# Design review: a minibinder against transcription elongation factor 1 homolog

Target sequence: AVSSALQRVSSSGSTMGRRKSKRKPMAKKKLTGDLDTQFTCPFCNHEKSCDVKMERSRNTGIISCTVCLEEFQTPITYLSEPVDVYSDWIDACESANQ

Starting binder sequence: SREFKRRQLDAILARIDDFERRHGVDGGELRRLAYEIVARVPDDDDSERAMRALARDMSLLADKIERRGRYFAWRRRQ

A model of the two together, with the target as the first chain:
């Protein structure tokens, strides 16, 4: 899985773990753009494992995995939502793999 | 200033339209935020402070739209 992406800072990693299978279109509901409310850790790929804390008094969003204990912090604004913190974490992981 | 509010609103609504087209997602919540932001400033308030605050809030919304677009693009690649 992509959780290996952080173990694979040196590689882009295979999605869905090591599966090379063709990516099929997701179920119709994935195409509607619904926002995730439960997040998969980009390091260990454990589903529903991430906690997001929005510390608005410090303008900081903190996301951590309850399984592998990796964490990430990013600035937030009054418009920020938990999925925005997760997106920043994913962006940071992808940037580290470049 | 009503003119400034209109300009800010038109610009952000155009970004939201583009976001919907690029990602195939509903932008209704983003539009609601845009209308709420402009509504905070009275039409007859021409103060520099109010105009700068409005522009700043729209910039934050534009950043949110951009971030959300990257999220959907990434999710499609999974």
């Amino acid at each position: 899985a992509v959780s290996s992406a952080l173990q694979r800072v040196s590689s882009s990693g295979s999605t869905m773990g090591r599966r090379k299978s063709k990516r099929k279109p997701m179920a119709k509901k994935k195409l509607t753009g619904d926002l995730d409310t439960q997040f998969t850790c980009p390091f260990c790929n454990h589903e529903k494992s991430c906690d997001v804390k929005m510390e608005r008094s410090r303008n900081t969003g903190i996301i951590s995995c309850t399984v592998c204990l990796e964490e990430f912090q990013t600035p937030i604004t009054y418009l920020s939502e938990p999925v925005d913190v997760y997106s920043d974490w994913i962006d940071a992981c992808e940037s580290a793999n470049q | 200033s009503r003119e400034f509010k209109r300009r800010q609103l038109d610009a952000i609504l155009a970004r939201i339209d583009d976001f919907e087209r690029r990602h195939g997602v509903d932008g209704g919540e983003l539009r609601r935020l845009a209308y709420e932001i402009v509504a905070r400033v009275p039409d007859d308030d021409d103060s520099e402070r109010a105009m700068r605050a409005l522009a700043r809030d729209m910039s934050l919304l534009a950043d949110k739209i951009e971030r959300r677009g990257r999220y959907f693009a990434w999710r499609r690649r999974q």

The target was transcription elongation factor 1 homolog from Eumetazoa, and the binder was a 78-residue miniprotein. The site included a target helix bearing acidic residues (Asp84, Asp88, Asp91, Glu94) alongside a largely nonpolar patch (Val83, Tyr86, Ile90). Two target loops completed it, one running from Thr77 to Glu81 and the other around Leu35 and Asp36. Binder helix 3 made most of the starting contacts, with helix 2 contributing beside it.

All structures here were computed, and every gain, loss or tie was likewise an estimate rather than a measurement. Each mutant was made from, and compared with, the best design so far, called the reference. Below, residues belong to the binder unless marked as the target's.

## Helix 3 and a binder loop at the target's loops

The Lys64Arg mutant was predicted to perform worse against the target than the reference. Lys64, on helix 3, had packed against target Leu79, hydrogen-bonded to its backbone and formed salt bridges with target Glu81 and Asp84. In a shifted pose, arginine kept the Asp84 bridge but traded the other partners for target Ser80. Its broader charged group may have fitted the loop less well.

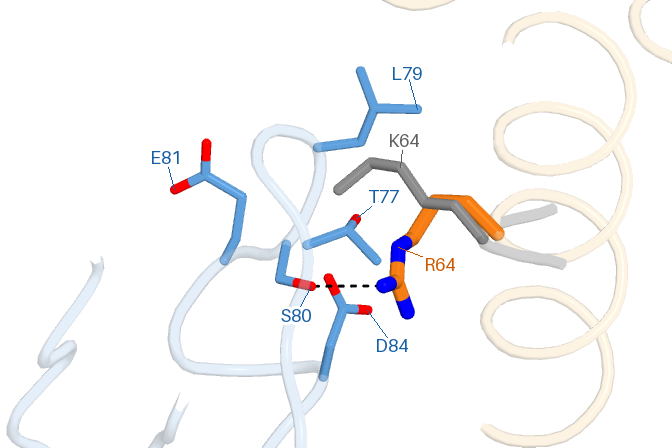
Lys64Arg near target Leu79, Ser80, Glu81 and Asp84, with the old side chain gray, the new one orange and target residues blue. These views use one predicted model apiece and draw its polar contacts as dashes; a bond that most other predictions lack is treated as absent in the text.

Gly24Val was classified as strongly affinity-reducing in the modelling. Gly24, in a loop, had only grazed target Leu31, and the mutant could not be placed reliably on the target. Lost contacts hardly explained this, but glycine allows backbone angles that valine resists, and the loop may have needed them.

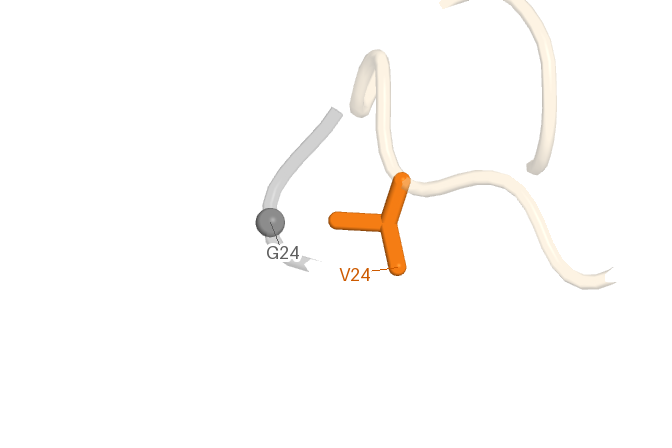
Gly24Val, with the mutant laid onto the reference pose.

Leu60Ala was a probable impairment to predicted binding, and a large one. Leu60, on helix 3, had rested against target Thr77 and Tyr78, whereas alanine scarcely reached target Thr77 and Leu79. Tyr71 also lost its packing with target Ser87. The short methyl group probably left this part of the interface underfilled.

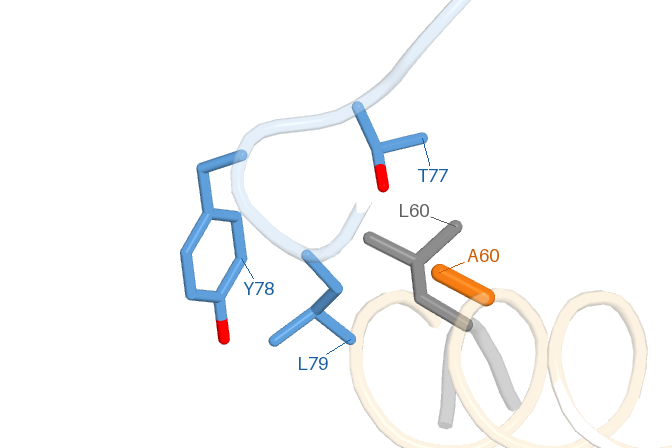
Leu60Ala beside target Thr77, Tyr78 and Leu79.

The computed effect of Leu60Phe was unfavorable for binding. Phenylalanine still met target Thr77 and Tyr78, but the pose moved, and added contacts from Arg40 and Arg67 did not compensate. A rigid ring may have been an awkward fit for the space leucine occupied.

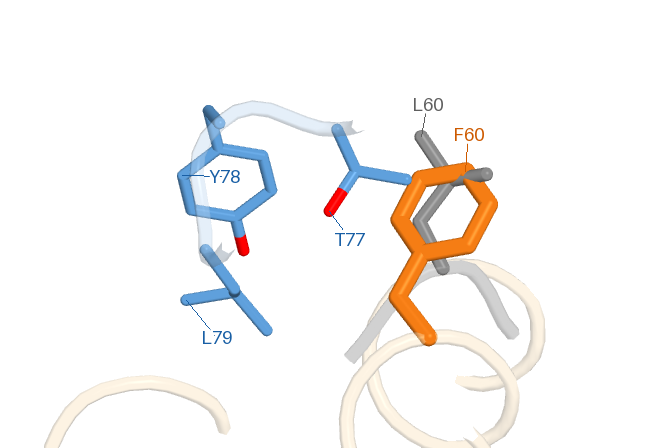
Leu60Phe beside target Thr77, Tyr78 and Leu79.

## The middle of helix 3

Modelling suggested that, upon Arg68Lys, the binder lost much of its affinity. Arg68 had lain against target Leu35 and paired with target Asp84, while the lysine mutant yielded no dependable pose. Positive charge alone was evidently insufficient, so side-chain shape or hydrogen-bonding geometry may have mattered.

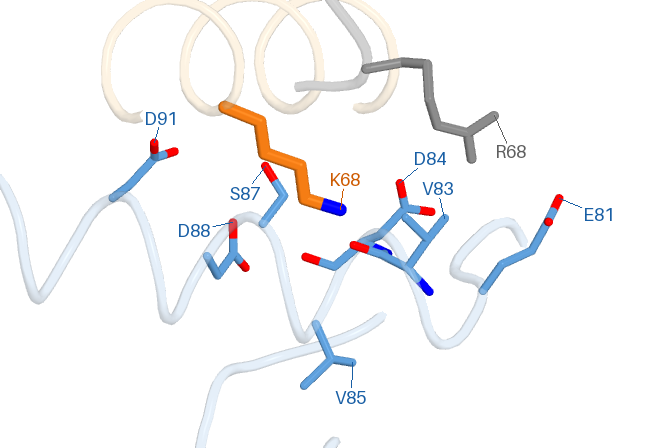
Arg68Lys laid onto the reference pose, near target Glu81, Val83 and Asp84.

Arg68Gln and Phe72Leu, made together, left predicted binding about the same. Gln68 stayed against target Leu35 without the salt bridge, and Leu72 kept target Leu35 but lost target Gly33. Elsewhere, Glu29 no longer sat near the like-charged target Glu81, and Arg77 lost its bridge to target Glu94. The bridge from position 68 thus seemed dispensable in this combination, although the two substitutions could not be judged separately. Neither was kept.

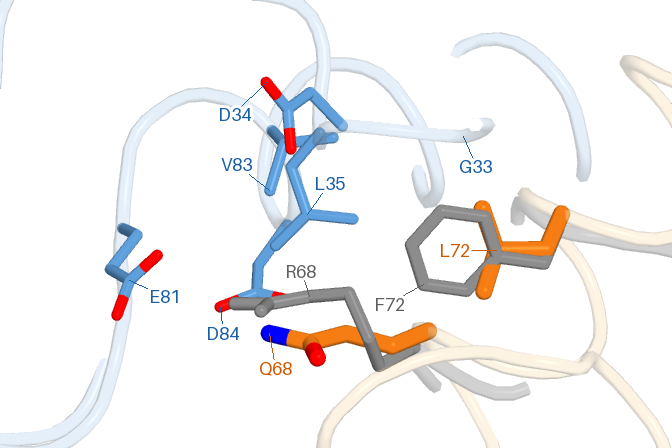
Arg68Gln and Phe72Leu near target Gly33, Leu35 and Asp84.

Against the target, the Leu60Ile mutant was computed to do worse than the reference. Isoleucine held target Thr77 but exchanged target Tyr78 for Leu79 as the binder shifted. With smaller, larger and differently branched side chains all faring worse, leucine's particular shape appeared to suit position 60.

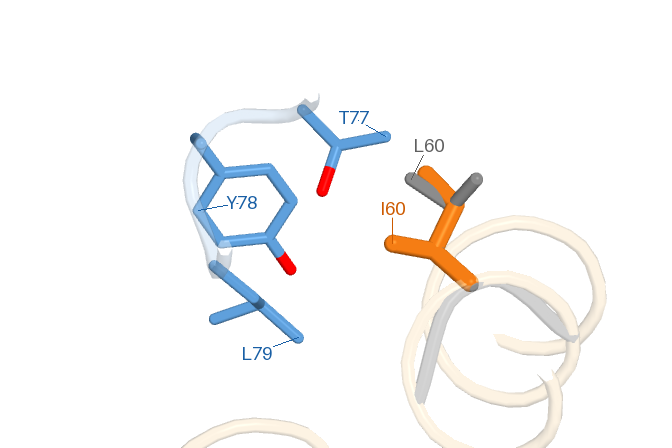
Leu60Ile near target Thr77, Tyr78 and Leu79, with the reference binder laid onto the mutant's pose.

## Helix 2 against target Tyr78, Leu79 and Glu81

Leu33Asp was classified as affinity-enhancing in the prediction and became the reference. Like leucine, aspartate at this helix 2 position packed against target Leu79. Elsewhere, Arg40 gained packing with target Tyr78 and Arg68 with target Val83, while Lys64 lost both salt bridges and Phe72 left target Leu35. These mixed changes did not readily explain why a charged residue did better beside a nonpolar one.

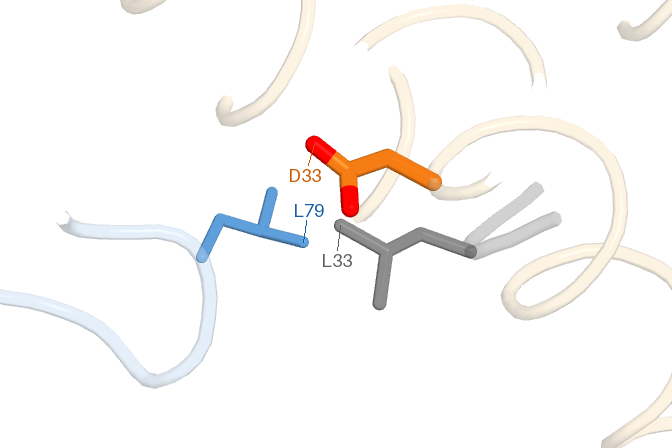
Leu33Asp beside target Leu79.

Arg40Met was a probable improvement in modelled binding and was carried forward with Asp33. Arg40 had both hydrogen-bonded to and packed against target Tyr78, and methionine kept only the packing. The pose shifted, and Tyr71 gained packing with target Asp36. A flexible, nonpolar side chain suits an aromatic neighbor, though the benefit could also have come from the repositioning.

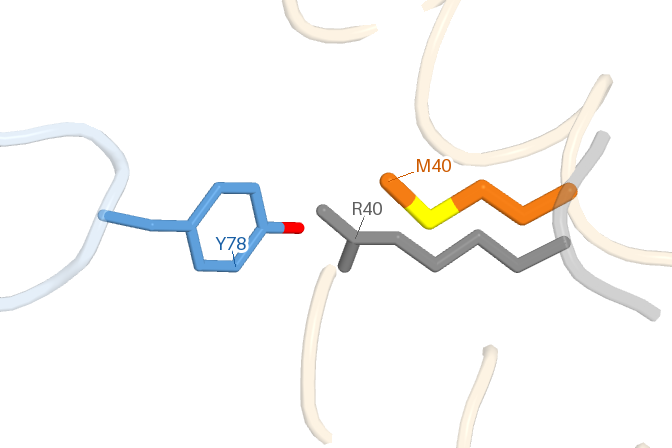
Arg40Met beside target Tyr78.

The predicted effect of Glu29Arg with Asp33Gln was strongly unfavorable for binding. Glu29 had touched target Leu35 and sat close to target Glu81. Arginine turned that apparent repulsion into a salt bridge, and Lys64 and Arg68 also paired with the same glutamate. However, the pose moved, Gln33 only brushed target Leu79 and Glu81, and Tyr71 lost its packing with target Asp36. Neither substitution could be blamed alone, but better charge pairing did not ensure a better design.

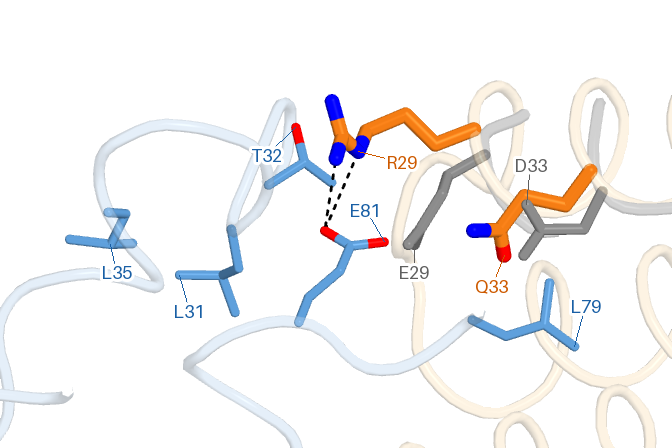
Glu29Arg and Asp33Gln near target Leu35, Leu79 and Glu81.

## Around target Leu35 and Asp36

Modelling suggested that, with Glu29Gln and Tyr71Trp, the binder lost a great deal of affinity. Gln29 packed against target Leu31 instead of Leu35. Trp71 retained target Val83, Tyr86 and Ser87 and reached target Ile90, but gave up tyrosine's hydrogen bond and packing with target Asp36. The pose shifted, and Trp74 came off target Tyr86. Losing the tyrosine hydroxyl was a plausible cause, though this double mutant did not isolate it.

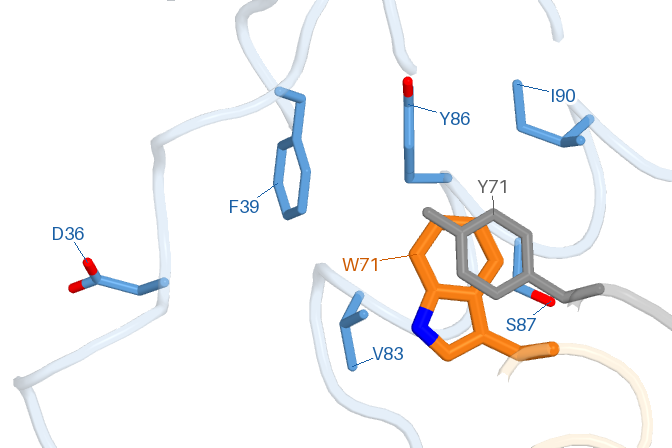
Tyr71Trp among target Asp36, Val83, Tyr86, Ser87 and Ile90.

Phe72Tyr and Arg75Lys together helped predicted binding, and both entered the reference. On helix 3, Phe72 had by then no consistent target contact, and Tyr72 only skimmed target Leu35. Lys75 preserved arginine's salt bridge to target Asp36. A more polar ring may have suited a lightly engaged position, but the contacts neither explained the gain nor assigned it to one substitution.

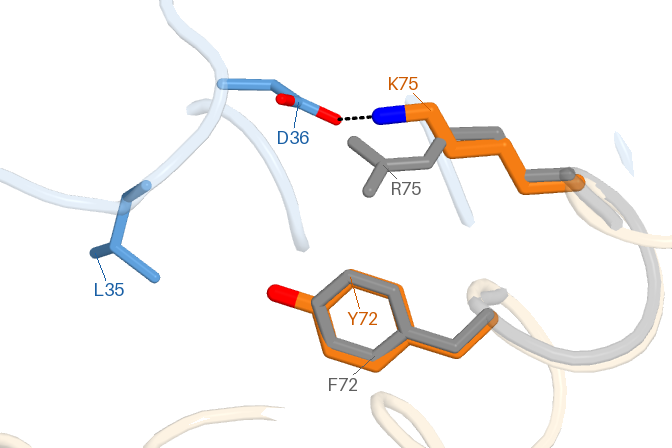
Phe72Tyr and Arg75Lys near target Leu35 and Asp36.

## The edge at target Leu31 and the patch at target Val83

Arg32Met was classified as roughly affinity-neutral in the modelling and was not kept. Arg32, on helix 2, had leaned on target Leu31. Methionine did so too and added target Pro25 and Met26, while Asp33 gained a salt bridge to target Lys28 and Arg67 a backbone hydrogen bond to target Ser87. The wider footprint brought no evident advantage.

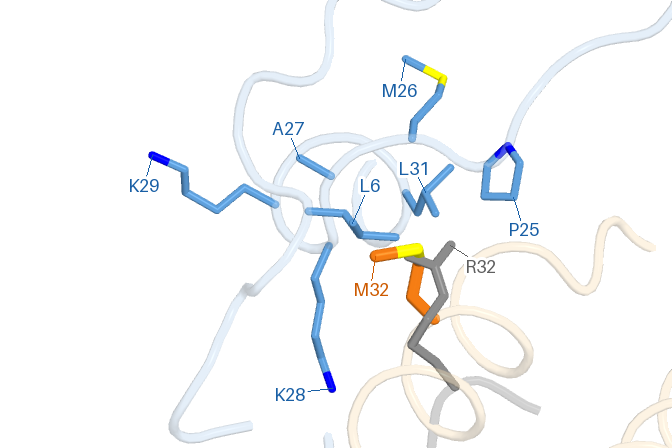
Arg32Met near target Pro25, Met26, Lys28 and Leu31.

Arg68Phe was a probable severe impairment to computed binding. In this reference, Arg68 packed against target Val83 and bridged to target Asp84, and no trustworthy placement emerged with phenylalanine. Alongside the lysine and glutamine results, this suggested a preference for a flexible side chain ending in a flat hydrogen-bonding group, although glutamine had been tested only with Phe72Leu.

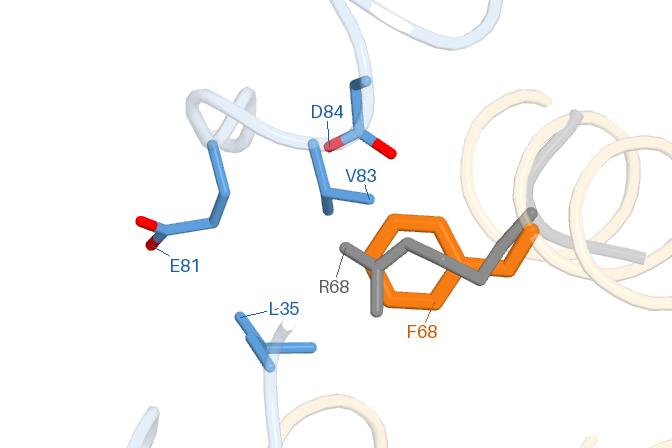
Arg68Phe laid onto the reference pose, near target Leu35, Val83 and Asp84.

Tyr71Lys had a strongly unfavorable predicted effect on binding. Tyr71 had linked two parts of the site, hydrogen-bonding to target Asp36 while covering target Val83, Tyr86 and Ser87. The mutant's position on the target was too uncertain to interpret. Lysine can pair with aspartate but lacks a ring, and tryptophan had offered a ring without that hydrogen bond, so the position probably needed both features.

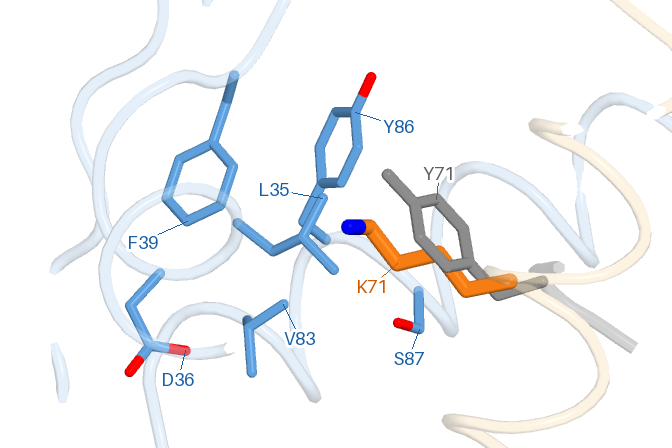
Tyr71Lys near target Asp36, Val83, Tyr86 and Ser87.

Modelling suggested that, upon Arg32Phe, the binder retained about the same affinity, so the reference stood. The ring packed against target Lys30 in place of Leu31. That target lysine also met Glu29 and paired with Asp33, but came close to the like-charged Lys64. These changes may have offset one another or simply mattered little.

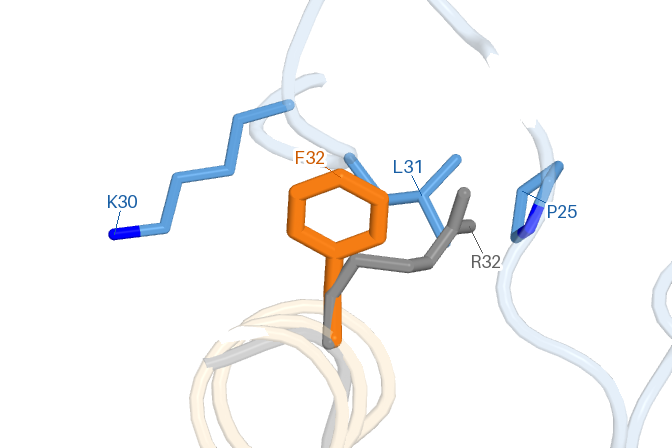
Arg32Phe near target Pro25, Lys30 and Leu31, with the reference binder laid onto the mutant's pose.

Arg32Trp made little difference to predicted binding and was not adopted. Tryptophan kept target Leu31 and added target Lys28, and in a shifted pose Ile37 reached target Leu79. Each replacement at position 32 had found different partners with a similar result, suggesting that this target segment was adaptable and contributed little specificity.

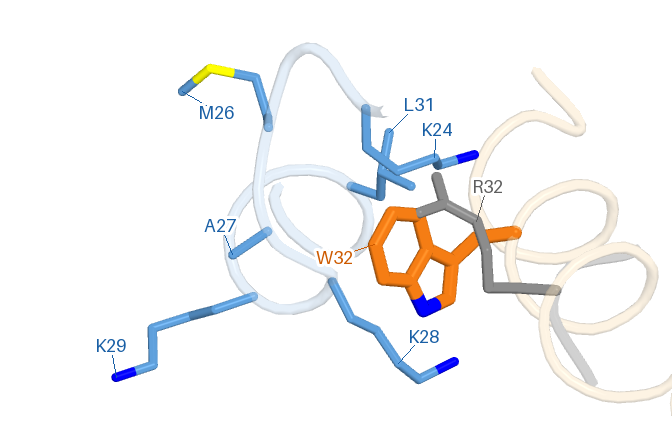
Arg32Trp near target Met26, Lys28 and Leu31.

## The whole interface

The best design carried Leu33Asp, Arg40Met, Phe72Tyr and Arg75Lys. It was predicted to bind far better than the starting design, and its interface was modelled with confidence.

Final binder sequence: SREFKRRQLDAILARIDDFERRHGVDGGELRRDAYEIVAMVPDDDDSERAMRALARDMSLLADKIERRGRYYAWKRRQ

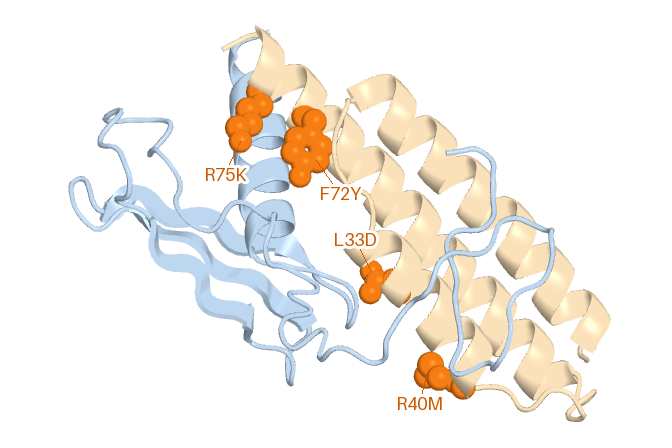
The final complex, with the target pale blue, the binder pale orange and the side chains that differ from the start as orange spheres.

The predictions favored an interface carried by helix 3. They preferred leucine at 60 against target Thr77, lysine at 64 on the backbone of target Leu79, arginine at 68 beside target Val83 and Asp84, and tyrosine at 71 between target Asp36 and the target helix. Arg67, Arg70, Lys75 and Arg77 paired with target Asp88, Asp91, Asp36 and Glu94, respectively. Asp57 held target Tyr78, and Trp74 covered target Tyr86 and Ile90. Of these supporting positions, only 75 was varied.

Around that core, the predictions favored aspartate at 33, methionine at 40 (although it was not among the final contacts), and Tyr72 together with Lys75. Position 32 tolerated large nonpolar residues without benefit. They disfavored valine in place of Gly24, reshaping Leu60, arginine at 64, lysine or phenylalanine at 68, and lysine at 71, as well as both double mutants that replaced Glu29. Overall, preserving side-chain fit along helix 3 appeared to matter more than adding salt bridges to target Glu81 or extending contacts at the edge.